Interviewer: We start with a nanobody against a hydrolase.

Target: MPSIEFDGDRIDYTVHGDGGSSSCVILLAGFTAPATSWRYQIPSLIQAGHCVIAVDLPGHGTAPAMPHGTTMQTRAELVHVLIEKLDLQGAAIIGGSMGGNTIWSYIDTYGTVRLRAAVVVDQTPRMLNAPEWAYGFYGYDQDAVDTFFADGIPSTGHGTPIWKRGMRLVRLLTAMGRVDRELSSPELALLNDHAKCDWRSTIRSCDLPVLFVAGSDSEFWPSAHAAAAAALAPNGASIVVPRAGHATNMERPHSVNKAVAGFLDSAS

Starting binder: QLQLVESGGGLVQAGGSLRLSCTASGSNYNMGWFRQGPGKEREFVAVIPRRGGDSYYVDSVKGRFTISRDNAKNTLYLQMNSLKSEDTAVYYCAAMDDDSPYFKYWGKGTRVTVSS

How does it sit?

Designer: All structures and binding effects here, however plausible, are computed rather than measured. Numbering runs sequentially along each chain. The binder's Phe44, Val47 and Tyr56 cover a helical target patch comprising Gly166, Val170 and Leu173. In and just beyond the third binding loop, CDR3, binder Tyr102 meets target Met176, Phe103 meets Leu173, and Trp106 lies along Arg178 to Asp180. Binder Glu41 and Asp99 hydrogen-bond to target Thr36 and Ser155, respectively.

Interviewer: In what direction, if any, would P49L move binding?

Designer: Predicted binding stays put, so the starting design remains the current lead. In the second binding loop, CDR2, Pro49 has no stable partner, whereas leucine reaches target Trp163. Binder Arg51 and Asp98 also gain contacts, without evident benefit.

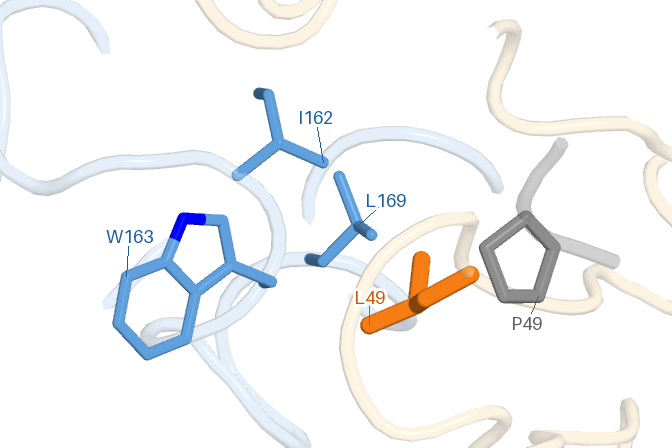
P49L beside target Ile162, Trp163 and Leu169, with the old side chain gray, the new orange and the target blue. These views use one predicted model apiece and draw its polar contacts as dashes; the text goes by what most predictions agree on, which may be fewer bonds.

Interviewer: Would Y56T+D98K+Y102I hurt the binder's grip?

Designer: Yes, predicted binding weakens greatly, and no reliable pose emerges. The tyrosines covered target Gly166, Val170 and Met176, while Asp98 grazed Ile162 and Trp163. Losing two rings or reversing a charge could be responsible.

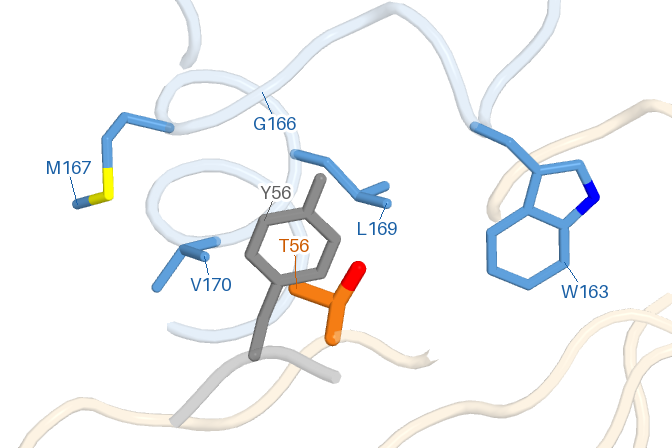
Y56T near target Gly166, Met167 and Val170.

Interviewer: Does P49L+G52N reduce affinity?

Designer: No, it raises predicted affinity and becomes the current lead. The pose shifts: previously unengaged, position 49 now rests against target Ile162 and Trp163, and 52 brushes Trp163. Binder Arg51 gains Trp163, and Pro101 gains Ile162. Since P49L alone was neutral, Asn52 appears to matter, perhaps by restricting a flexible loop in concert with the leucine.

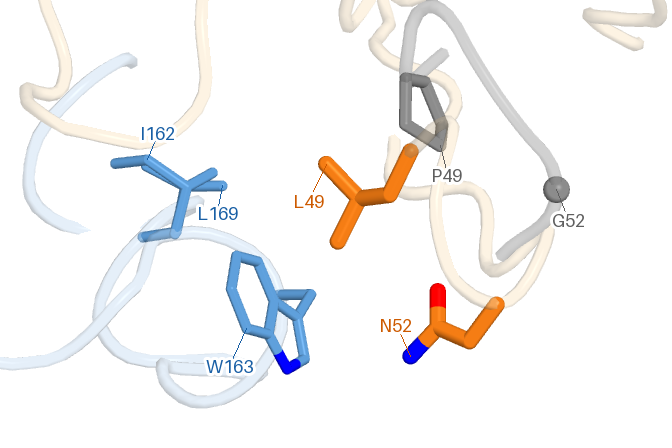
P49L+G52N with target Ile162, Trp163 and Leu169.

Interviewer: Which way would V47E+R51H move binding?

Designer: Sharply downward in the prediction, leaving the pose uncertain. Binder Val47 sat at the edge of target Leu173, and Arg51 lay against Trp163. A charge beside a hydrophobic patch may be costly, as may histidine's shorter reach, but this step cannot separate them.

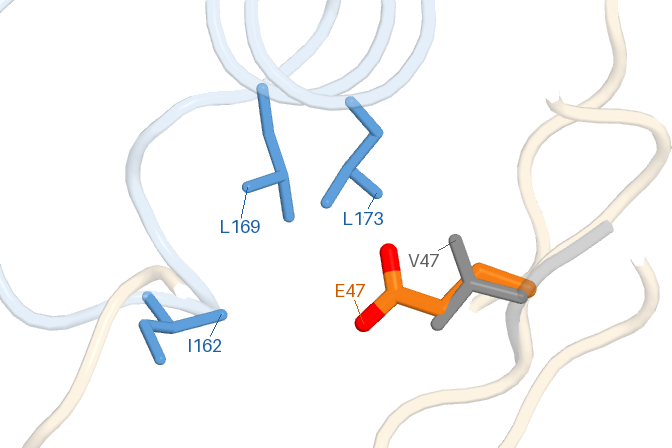
V47E near target Ile162, Leu169 and Leu173.

Interviewer: Would D54G+S100T+K104N loosen the grip?

Designer: No, binding is expected to hold steady, and the edits are not kept. Position 54 stays unengaged, and 100 still skims target Ile162. Position 104 trades a glancing touch on target Asp180 for contact with Arg181.

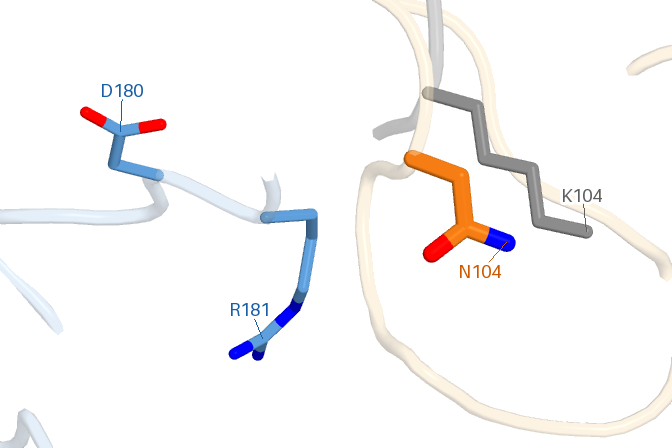
K104N beside target Asp180 and Arg181.

Interviewer: Does L49N+S100D+P101I lower affinity?

Designer: Yes, predicted affinity falls steeply. Polar Asn49 keeps target Trp163 but loses Ile162, and position 100 now grazes Ser155 instead of Ile162. Residue 101 leaves target Ile162 and Leu172 for Glu219, Phe220 and His246. Together, the edits may uncover too much hydrophobic surface around Ile162.

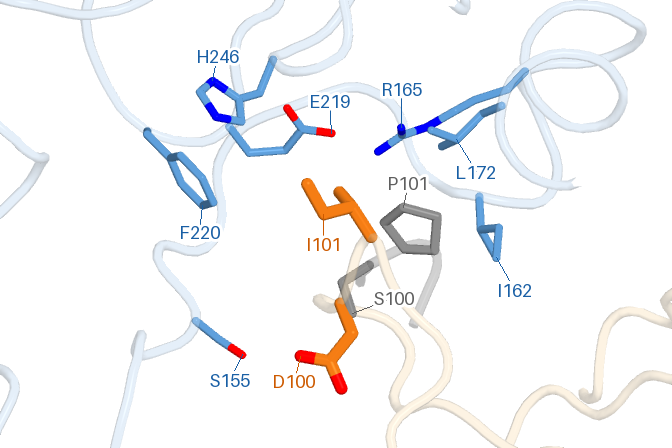
S100D+P101I with target Ser155, Ile162, Leu172 and Phe220.

Interviewer: Where would Y56V take binding?

Designer: Far downward, by the prediction, with no dependable pose. The binder's tyrosine lay over target Gly166 and Val170. Glycine leaves room for a flat ring against a helix, a space that short, branched valine probably cannot fill.

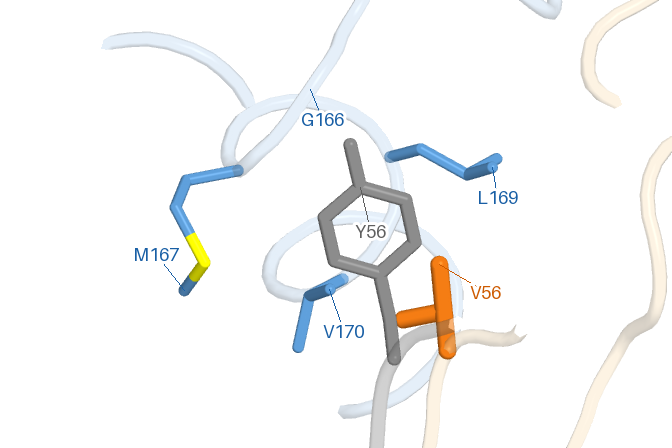
Y56V facing target Gly166, Leu169 and Val170.

Interviewer: Would L49F+R51G+Y102L hurt the grip?

Designer: Yes, modelled binding is much weaker. Phe49 adds target Leu169 to Ile162 and Trp163, but Gly51 gives up Trp163, and position 102 moves from target Asp180 to Val179. Losing the arginine and tyrosine may outweigh the added contact, or phenylalanine may itself fit poorly.

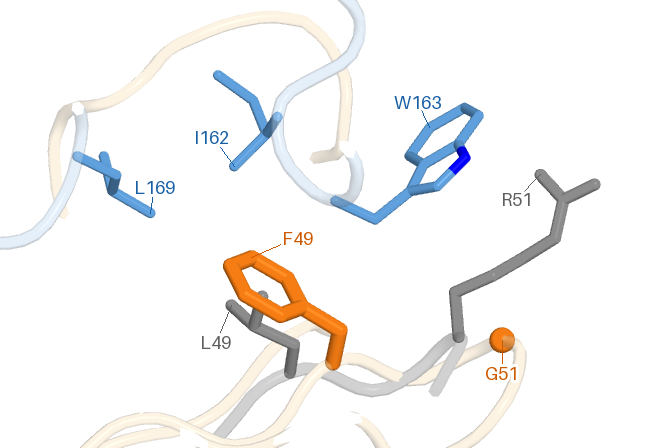
L49F+R51G with target Ile162, Trp163 and Leu169.

Interviewer: Does D99Y reduce affinity?

Designer: No, computed affinity is about the same, and the current lead stands. The hydrogen bond to target Ser155 gives way to contact with Pro161 and a backbone hydrogen bond to Arg165, while binder Trp106 loses Val179. These changes may cancel.

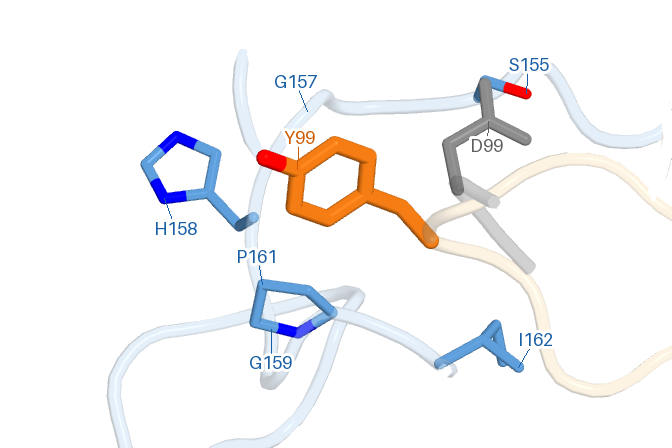
D99Y near target Ser155, Pro161 and Ile162.

Interviewer: In what direction would D98V+D99T move binding?

Designer: Neither way in the prediction, so both aspartates stay. Their hydrogen bonds, to the target's Ile162 backbone and Ser155, disappear, and both replacements merely brush Ile162. Those bonds seem dispensable.

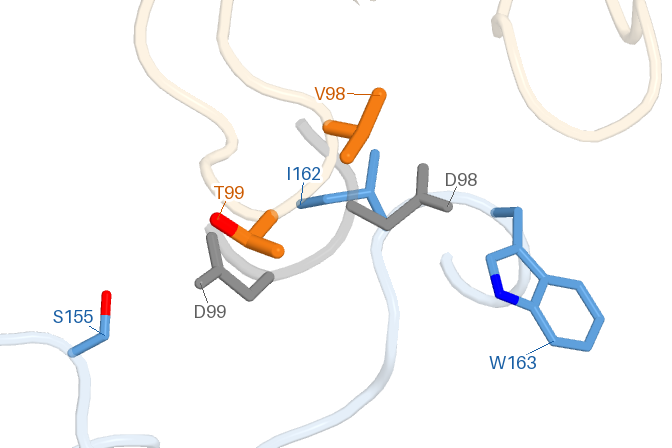
D98V+D99T beside target Ser155, Ile162 and Trp163.

Interviewer: Would L49W+D99N weaken the hold?

Designer: Yes, predicted binding weakens. Tryptophan keeps target Ile162 and Trp163 and adds Leu169, binder Phe44 gains Val170, and Asn99 loses the Ser155 bond. That bond was expendable earlier, so excess bulk at 49 is a plausible, unproven cause.

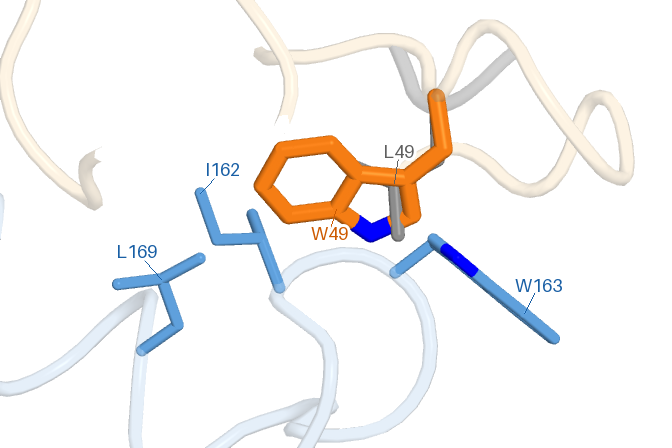
L49W against target Ile162, Trp163 and Leu169.

Interviewer: Does M31L+L49I+P101V lower affinity?

Designer: No, predicted affinity rises, making this the current lead. Position 31 stays off the interface, and Ile49 retains target Ile162 and Trp163. Val101 keeps target Ile162 and Leu172 while adding Arg165 and Leu169, and target Val179 passes from binder Trp106 to Tyr102. Valine may fill this largely hydrophobic patch better, though its effect is not isolated.

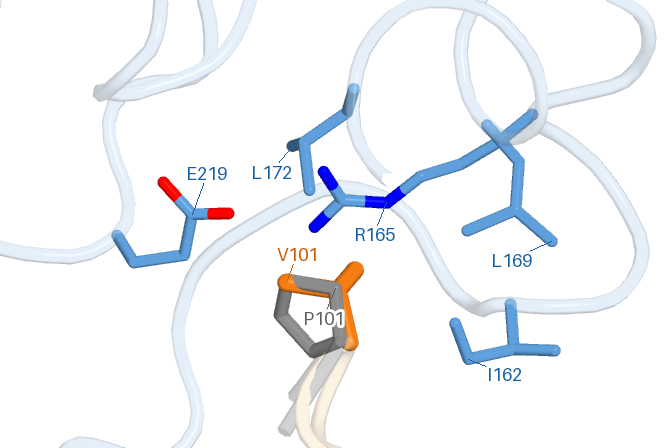
P101V among target Ile162, Arg165, Leu169 and Leu172.

Interviewer: Which way would I49L shift binding?

Designer: It is predicted to stay level, so Ile49 remains. Both isomers contact target Ile162 and Trp163, and with leucine, binder Val47 also meets Leu173. This suggests the previous gain came from M31L, P101V or both.

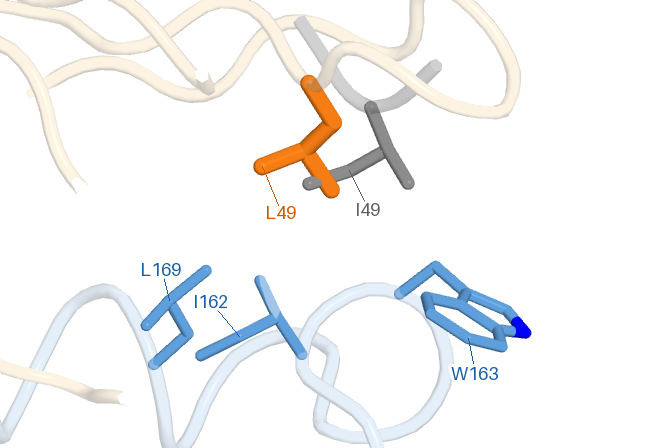
I49L beside target Ile162, Trp163 and Leu169.

Interviewer: Would Y102P hurt the grip?

Designer: Yes, it weakens modelled binding. Tyrosine rested on target Val179 and Asp180, whereas proline finds no lasting partner and may also constrain CDR3. A new contact between binder Met96 and target Leu169 apparently cannot compensate.

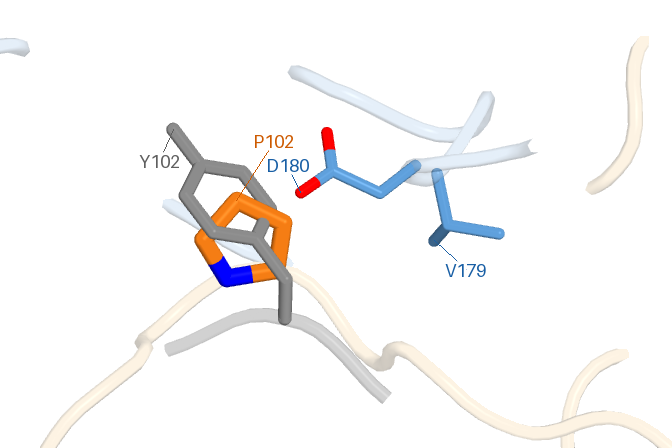
Y102P near target Val179 and Asp180.

Interviewer: Does N30T+N52V+Y102L reduce affinity?

Designer: Yes, computed affinity drops. Thr30 and Val52 turn light touches on target Ile162 and Trp163 into fuller contact, but Leu102 loses Val179 and Asp180. Removing the tyrosine is a likely cost, consistent with the previous step.

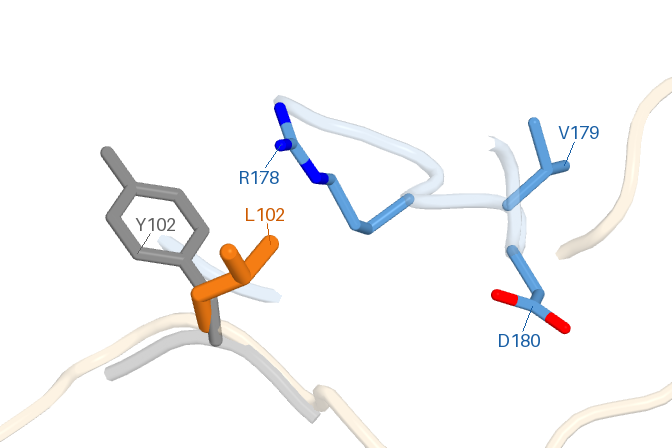
Y102L near target Arg178, Val179 and Asp180.

Interviewer: In what direction, if any, would F103H move binding?

Designer: Strongly upward in the prediction, and it becomes the current lead. Phenylalanine contacted target Leu173, while histidine lies against Arg181, where a smaller, polar ring may suit the charged loop. Binder Phe34 now covers target Leu173 and Gly177, and Asn30 meets Ile162, although Met96 loses Ile162 and Tyr102 loses Val179. The benefit may come from this wider rearrangement.

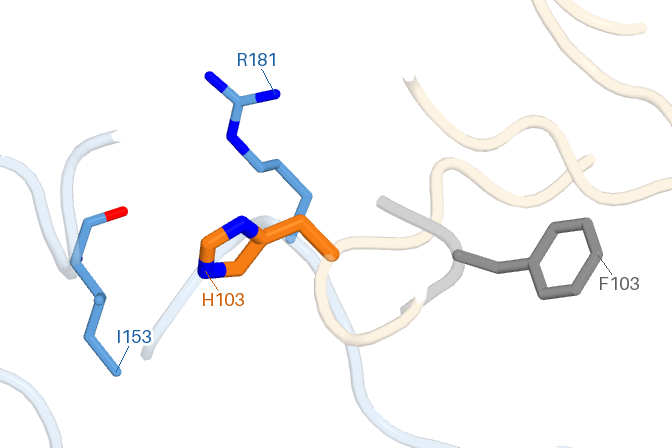
F103H with target Ile153 and Arg181, the old binder overlaid on the new pose.

Interviewer: Which design comes out best overall?

Designer: The one carrying M31L+P49I+G52N+P101V+F103H, predicted to bind far better than the start, with a confidently modelled interface.

Its sequence: QLQLVESGGGLVQAGGSLRLSCTASGSNYNLGWFRQGPGKEREFVAVIIRRNGDSYYVDSVKGRFTISRDNAKNTLYLQMNSLKSEDTAVYYCAAMDDDSVYHKYWGKGTRVTVSS

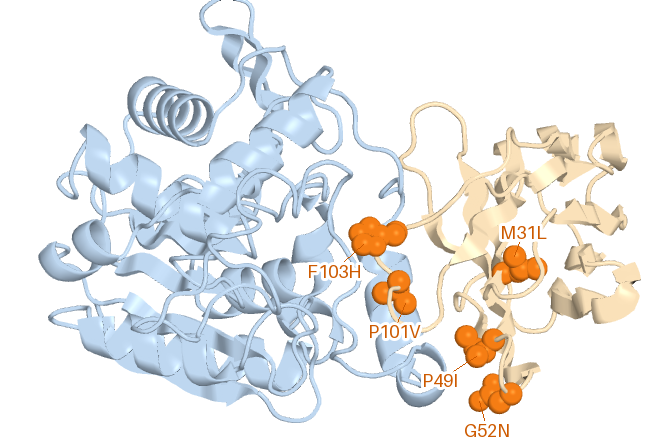
The final complex, with the target pale blue, the binder pale orange and side chains differing from the start as orange spheres.

Interviewer: What does this target want from a binder?

Designer: The predictions favor covering its hydrophobic helical surface. That means leucine or isoleucine at binder position 49 against target Ile162 and Trp163, with Asn52 and the long Arg51 nearby, and compact Val101 against Ile162, Leu169 and Leu172. The binder's aromatic Phe34, Phe44 and Tyr56 cover target Gly166, Val170 and Leu173.

The target's charged loop favors partners with polar groups. Binder His103 lies against Arg181, Asp97 forms a salt bridge with it, and Trp106 hydrogen-bonds to Asp180. Binder Tyr102 ends up among target Leu172, Met176, Phe220 and His246, hydrogen-bonding to Glu219 and the Ala247 backbone.

Binder positions 54, 99 and 104 appear tolerant. The predictions argue most directly against valine at 56 and proline at 102. Less certainly, because the edits came in groups, they discourage charge at 47, polar or aromatic residues at 49, replacing Arg51, and aliphatic substitutes for Tyr102.